Substitutions in a minibinder against the flagellar protein FliL

The surface that the binder covers on FliL, a flagellar protein from Rhodospirillales, has three parts: a largely nonpolar stretch of beta strands, a loop carrying a phenylalanine, and one face of a helix. This account concerns predictions only, with every structure and binding outcome computed and none measured.

Target sequence, possibly one domain of the protein: MLAGALAALPLLLAGGAARAGGPYRPPQNHFRLQPFAIPVPARGPFGLATVELDIVLKADIWRDYTRSQQPRLQGLLLAENWNLAVGNDGKVGAETALLLKQRATEIARDVLGDIVTEVLIVSLVVT

Starting binder: SEREIVIELIQILQEALDKLKTGNLDEEGIKKLMEKLKEQYKALIPKIKDAKERRVLRILYNGVQWFAQDKIQILREQ

Predicted starting complex, target first:
């Protein structure tokens, strides 16, 4: 059972965290990108944040196309000049997270076109 | 110290990314850059014991590799 391996291709690509009959599975029209790291200069010249995103697609039929474009998409996300601001508490605030989401959605649409409904921030951790 | 090694590896990875973004490398140049990067990564990463730092550096390294693969594919399509 490939789909019942539940670690079906998308679940395996998401790091194999899924368990049979276990944790939440994302909808089939979501595509989880591999995490990427972006600079956070406010944390010093080599400060980083780790970002995990979901691409929300208009339909699950676009998953294979999205997967085929993943190297380009991941590369552009890594190469973007993010200028990620952190608050006085050392965390990313809602306004900054919204700007990140907006720009990531623009990049995803530049690569994938109008099959992208939105991009969701799954995780954003400053180190 | 271990922190200095983390900083050095971040700098190496960011410099490689900058060369890929702004350099006018052909496919062979990209392959040479990535082979050197792989050797530097393999030499430094075992010296970093903190699991969170190792994960962040792995993520950055993988991203640079993905960017390089995309650049090579673009060159081959020309």
């Amino acid at each position: 059972m490939l789909a019942g391996a539940l670690a079906a291709l998308p679940l395996l690509l998401a790091g194999g965290a899924a368990r049979a009959g276990g944790p939440y599975r994302p909808p089939q029209n979501h595509f989880r990108l591999q995490p990427f790291a972006i600079p956070v200069p406010a944390r010093g010249p080599f400060g980083l944040a780790t970002v995990e995103l979901d691409i929300v697609l208009k339909a699950d039929i676009w998953r294979d196309y999205t997967r085929s474009q993943q190297p380009r998409l991941q590369g552009l996300l890594l190469a973007e000049n993010w200028n990620l601001a952190v608050g006085n508490d050392g965390k990313v605030g809602a306004e900054t997270a919204l700007l990140l989401k907006q720009r990531a959605t623009e990049i995803a649409r530049d690569v994938l076109g109008d099959i992208v409904t939105e991009v969701l921030i799954v995780s954003l951790v400053v180190t | 110290s271990e922190r200095e090694i983390v900083i050095e590896l971040i700098q190496i990875l960011q410099e490689a990314l900058d060369k890929l973004k702004t350099g006018n490398l052909d496919e062979e140049g990209i392959k040479k850059l990535m082979e050197k990067l792989k050797e530097q990564y393999k030499a430094l990463i075992p010296k970093i014991k903190d699991a969170k730092e190792r994960r962040v550096l792995r993520i950055l390294y993988n991203g640079v590799q993905w960017f390089a693969q995309d650049k090579i594919q673009i060159l081959r399509e020309q």

The binder uses its first and third helices. The first runs from target F46 in the loop to target L78 and A79 on the helix. The third crosses the strands near target A37, L48 and T50 and continues to target R72. Each step makes substitutions in the reference, the best binder so far.

The first step is E53K/V56A, in the third helix. Binder E53 has no stable contact, while V56 rests against target L48 and T127. Against the starting design, the predicted advantage goes to the variant, which becomes the reference. A56 still meets target L48, binder L60 now reaches it too, and K53 grazes target F46 and T127. A smaller side chain at 56 may let the helix settle closer to the strands, although the two substitutions are not separated here.

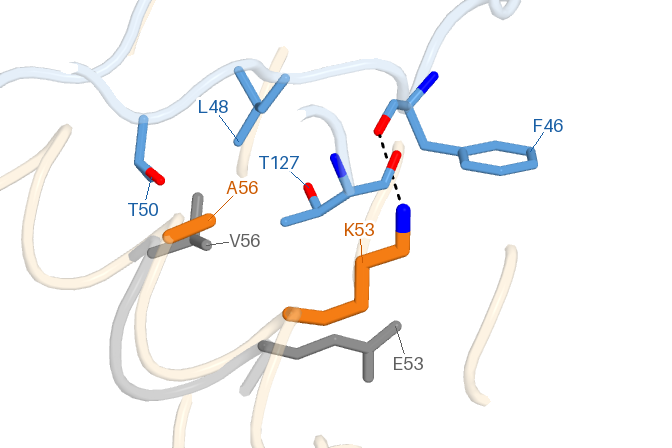
E53K/V56A near target F46, L48, T50 and T127, with old side chains gray, new ones orange and target residues blue. The close-ups each come from a single predicted structure, whose polar contacts are dashed; the text goes by what most predictions agree on, which may be fewer bonds.

Next comes L17D/F67L. Binder L17 lies against target L78, and F67 covers target G75 and A79. Once the pair is in the sequence, predicted affinity is far lower, and it is dropped. No reliable bound arrangement emerges. Aspartate is a plausible culprit, since burying a charge against leucine is costly, but F67L may contribute.

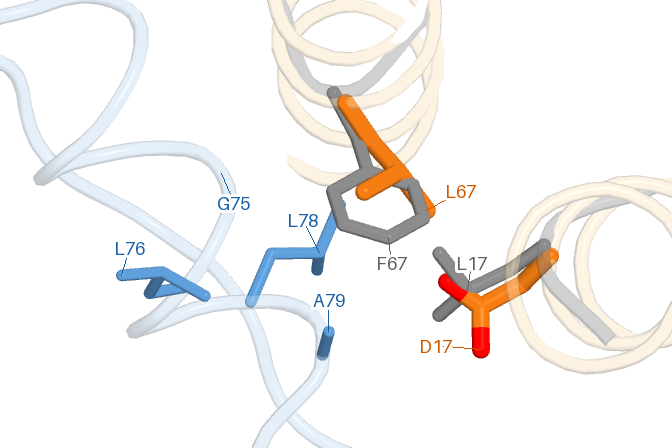
L17D/F67L laid onto the earlier pose, beside target G75, L76, L78 and A79.

A56S/F67N changes the alanine on target L48 and the ring over target G75 and A79. According to the structural model, it decreases binding and is not kept. S56 hydrogen-bonds to target T50 and T127, but N67 only brushes the helix, binder L60 leaves target L48, and binder R55 loses its salt bridge to target E52. The new hydrogen bonds apparently do not repay these losses.

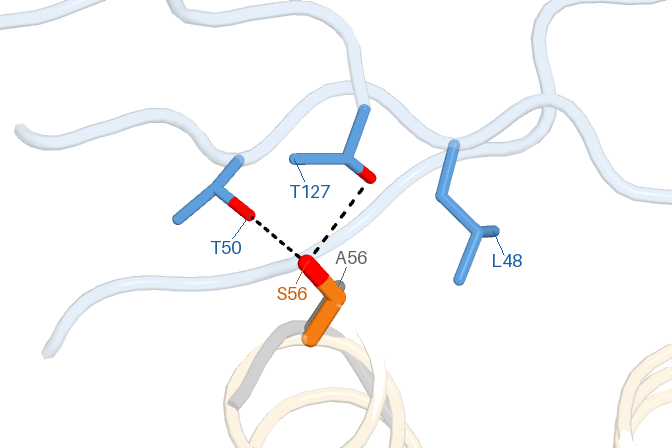
A56S with target L48, T50 and T127.

In K21R/K53L/F67T, the original K21 hydrogen-bonds to the target A79 backbone and to N81, K53 skims target F46 and T127, and F67 covers target G75 and A79. The modelled variant appears to match the reference, which stays. R21 touches target A79 without the hydrogen bonds, L53 leans on target T127, and T67 just reaches target L78. Either the changes offset one another or none of the old side chains is indispensable, including the ring at 67.

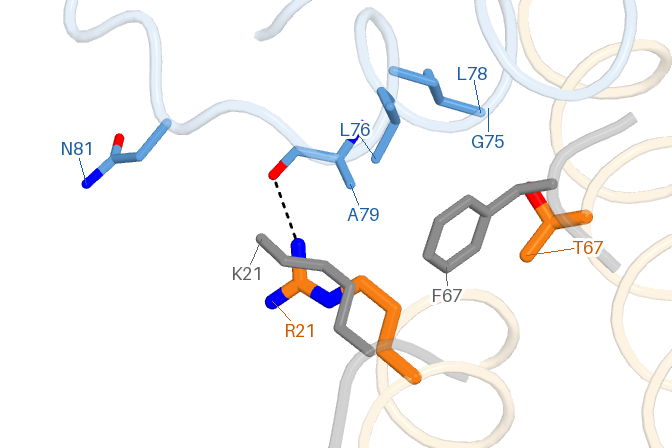
K21R and F67T near target G75, L78, A79 and N81.

I7M/G63Q replaces an isoleucine lying on target P45 and F46 and a glycine at the edge of target L78. Here the predicted advantage goes to the reference. Q63 gains contact with target F36 and L78, but M7 finds no stable partner and binder K21 loses its bond to target N81. Releasing the loop could be the cost, as could wedging a side chain where glycine allowed a close approach.

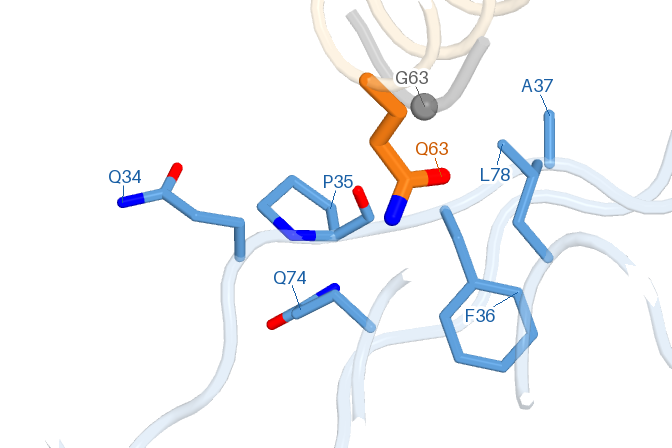
G63Q among target Q34, P35, F36, A37, Q74 and L78.

W66Y/E77A alters a tryptophan against target Q34 and Q74, and a glutamate with no lasting contact. With both in the sequence, expected affinity is about unchanged, and neither is kept. Y66 meets target P71 and Q74, while A77 stays clear of the target. Either aromatic ring seems able to cover this partly polar patch.

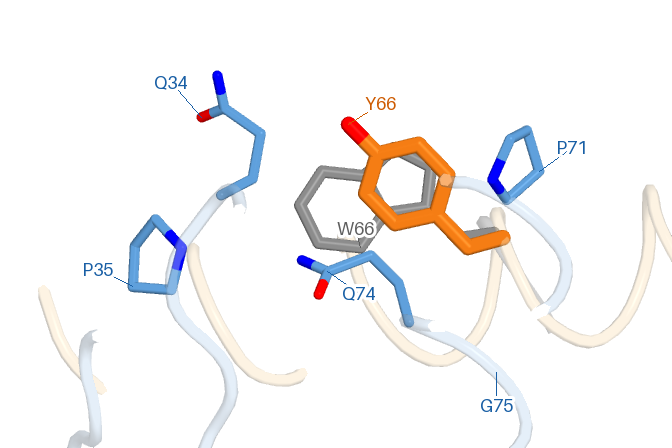
W66Y near target Q34, P71 and Q74.

The next step is K52Y/L57N/F67I. Binder K52 grazes target T127, L57 sits on target L48, and F67 lies over target G75 and A79. In the model, the combination sharply decreases binding and is discarded. With no dependable pose, there are no new contacts to read. Polar asparagine facing target L48 is one possible cause, but blame cannot be assigned among the three.

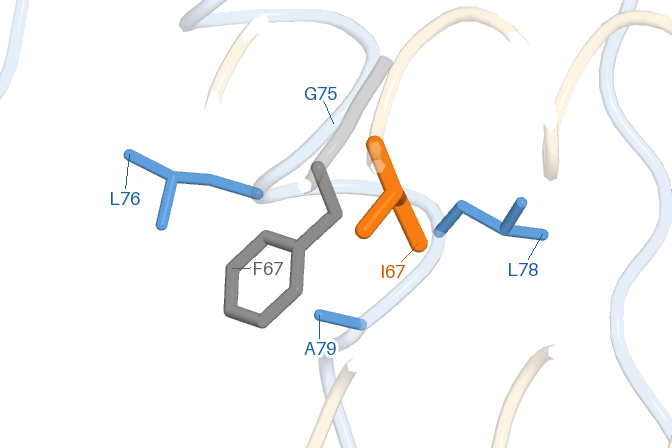
F67I beside target G75, L76, L78 and A79.

K53S, on its own, shortens the lysine that brushes target F46 and T127. With it in place, the binder is predicted to match the reference, so lysine stays. S53 makes no persistent contact. Binder R3 picks up target P45, while binder I7 and I10 slip off target F46. Lysine at 53 looks dispensable, which suggests that V56A drove the earlier gain, unless removing the glutamate was what helped.

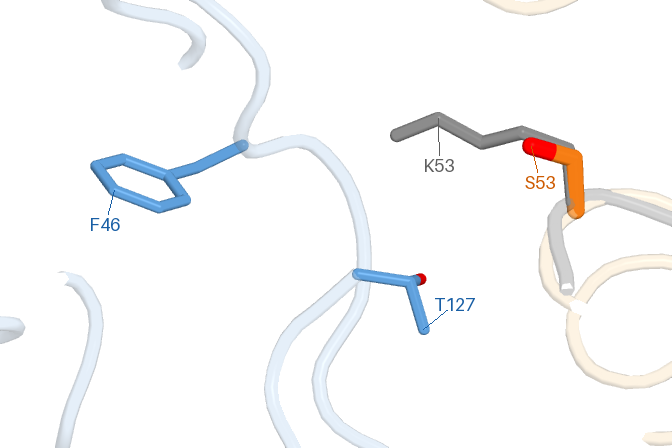
K53S near target F46 and T127.

L17V trims the first-helix residue that rests on target L78. The predicted advantage goes to the variant by a wide margin, and it becomes the reference. V17 keeps that contact, and binder F67 now joins it on target L78. Further along, binder Q14 reaches target P39 and binder V6 reaches target F46, although binder L60 leaves target L48. Valine keeps the nonpolar character with one carbon fewer, which probably lets the whole helix seat more closely.

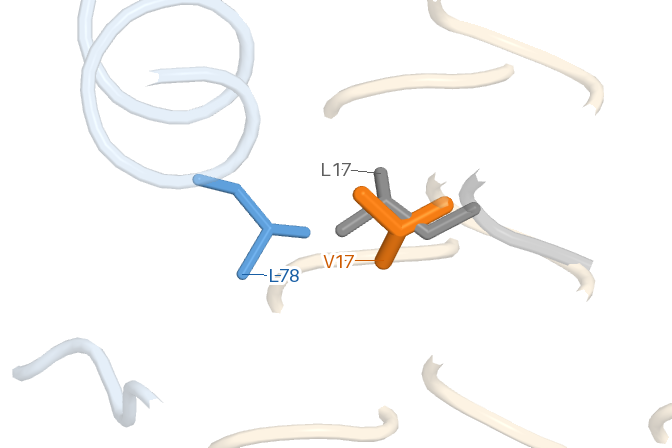
L17V against target L78.

I7T/I59A/D70S touches all three parts of the site. Binder I7 lies on target P45 and F46, I59 spans target P35, F36, A37 and T50, and D70 sits by target P71 and forms a salt bridge with R72. Once these are in, computed affinity is lower, and the reference stands. T7 retains only target P45, A59 only P35 and F36, and S70 stays close without the charge pair. The bridge from binder R55 to target E52 also goes. Each loss could plausibly contribute.

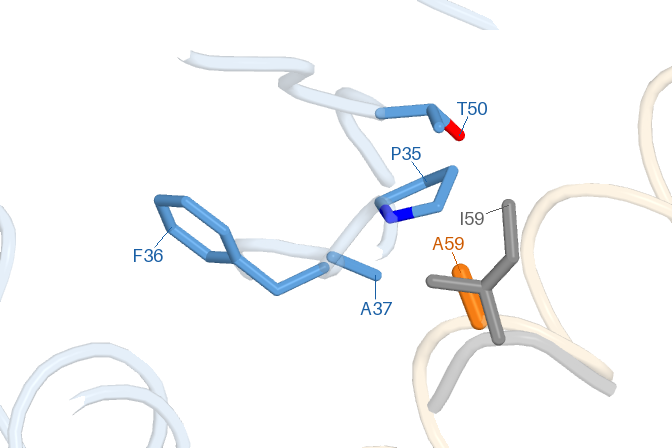
I59A over target P35, F36, A37 and T50.

V17F/F67Y changes the valine on target L78 and the ring on target G75, L78 and A79. The model predicts a large decrease in binding, and the pair is rejected. F17 spreads over target L78 and A79, Y67 keeps only target G75, and binder K21 loses its bond to the target A79 backbone. Added bulk probably crowds this spot, consistent with the benefit of valine over leucine.

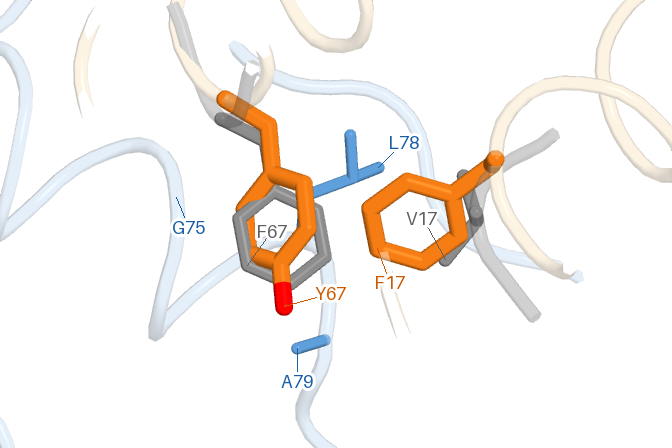
V17F/F67Y around target G75, L78 and A79.

I10E puts a charge in place of the isoleucine touching target F46 and L48. The variant appears in the model to match the reference and is not adopted. E10 keeps both contacts and hydrogen-bonds to the target G47 backbone, while binder K53 gives up the backbone bonds to target F46 and T127 that it makes in the reference. Position 10 seems to accept a side chain with a nonpolar stem and a polar tip.

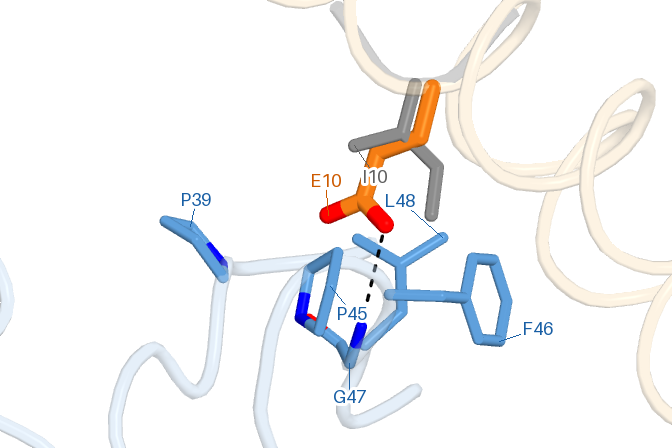
I10E near target P45, F46, G47 and L48.

In R3M/I5A/I74Q, binder R3 starts against target F46, I5 has no regular contact, and I74 lies on target R72. The predicted result is a tie, leaving the reference in place. M3 still meets target F46, A5 remains out of contact, and binder Q74 only skims target R72. These outer positions appear tolerant.

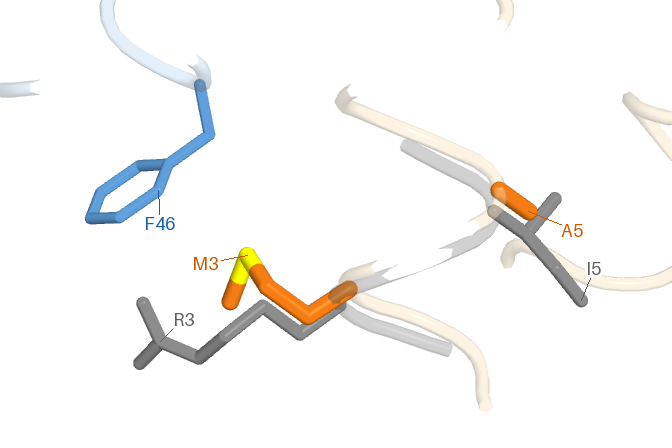
R3M/I5A with target F46.

R3F/K53N/Q69L follows. Binder R3 touches target F46, K53 contacts and hydrogen-bonds to target F46 and T127, and Q69 rests on target P71. With the three in the sequence, predicted affinity is lower, and they are dropped. F3 stays on target F46, but N53 hardly reaches target T127, L69 loses contact, and binder V6 and L57 leave target F46 and L48, respectively. Since serine and leucine were tolerated at 53 in an earlier reference, losing lysine may not be the explanation.

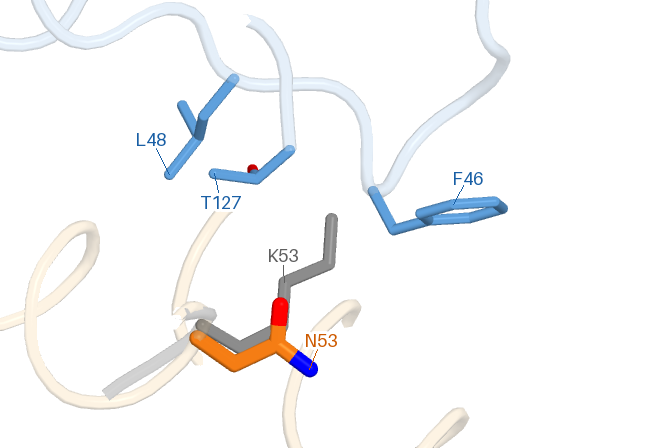
K53N near target F46, L48 and T127.

D70E lengthens the acid that touches target P71 and pairs with target R72. According to the model, it decreases binding, so aspartate stays. E70 still touches both residues but forms no salt bridge, and contacts with target P39 and F46 thin out. The extra methylene probably misplaces the carboxylate, so the same charge is not enough.

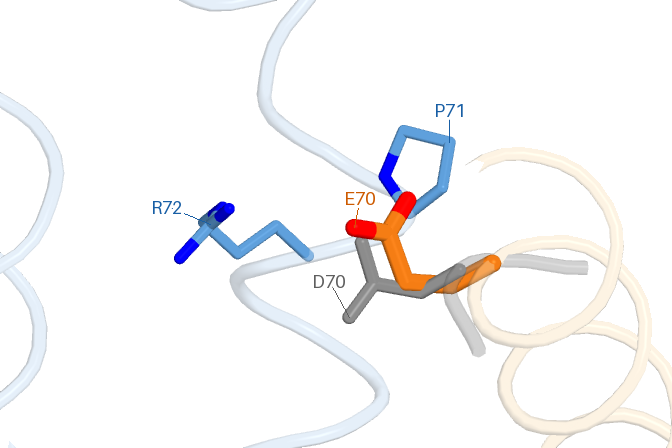
D70E beside target P71 and R72.

V6A/I10K/D50N changes a valine on target F46, an isoleucine on target F46 and L48, and a binder loop aspartate with no settled contact. The variant is predicted to outbind the reference and replaces it. A6 still touches target F46, and N50 stays out of contact. K10 keeps the isoleucine's partners and hydrogen-bonds to the target P45 backbone, while binder L57 and L60 gain target F46 and L48, respectively. Lysine may suit this loop by laying its stem along nonpolar groups and offering its amine to a carbonyl. Yet glutamate made similar contacts without a predicted gain, and none of the three substitutions is isolated.

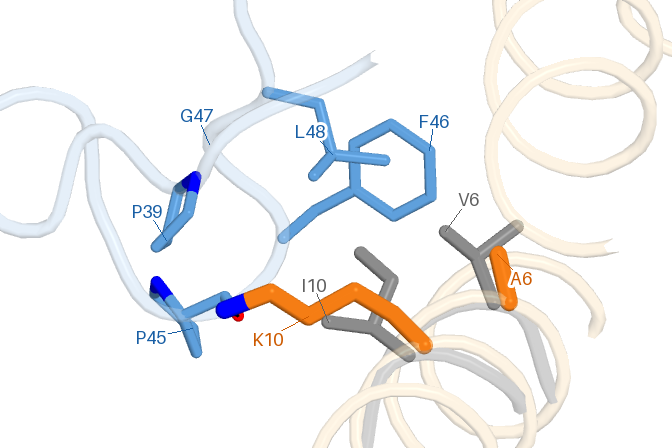
V6A/I10K near target P45, F46, G47 and L48, with the old binder laid onto the new pose.

R58W replaces a third-helix arginine that has no consistent target contact. The prediction is a tie, and arginine stays. W58 finds no stable partner either, so its large ring presumably adds little to the interface.

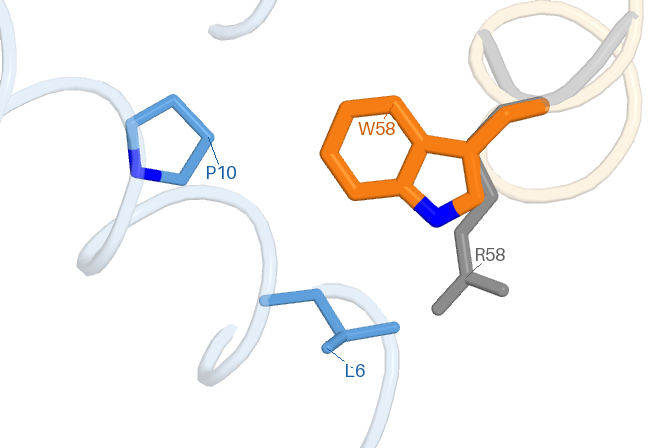
R58W with target L6 and P10, the old binder laid onto the new pose.

The best design overall carries V6A/I10K/L17V/D50N/E53K/V56A. It has a confidently modelled interface and is predicted to bind far better than the start.

Its sequence: SEREIAIELKQILQEAVDKLKTGNLDEEGIKKLMEKLKEQYKALIPKIKNAKKRRALRILYNGVQWFAQDKIQILREQ

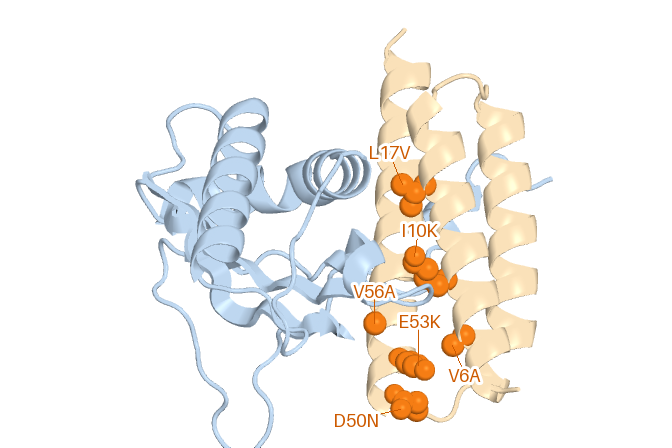
The whole final complex, with the target pale blue, the binder pale orange and side chains that differ from the start as orange spheres.

For this target, the predictions favor close nonpolar contact without excess bulk. The clearest case is valine at binder 17 against target L78, where aspartate and phenylalanine both belong to much weaker predicted binders. On the strands they favor a small alanine at binder 56, with L57, I59 and L60 supplying broader nonpolar cover. At the target loop they favor binder I7 on P45 and F46, and a long side chain at binder 10, with lysine in the best combination. On the target helix they favor aspartate at binder 70 for R72 and accept either tryptophan or tyrosine at binder 66. Phenylalanine is the safer choice at binder 67, though one variant tolerates threonine, and binder K21 and R55 add polar links to target A79, N81 and E52. The predictions argue against charge or bulk facing target L78, against trading nonpolar cover for hydrogen bonds, and against lengthening the acid that reaches target R72.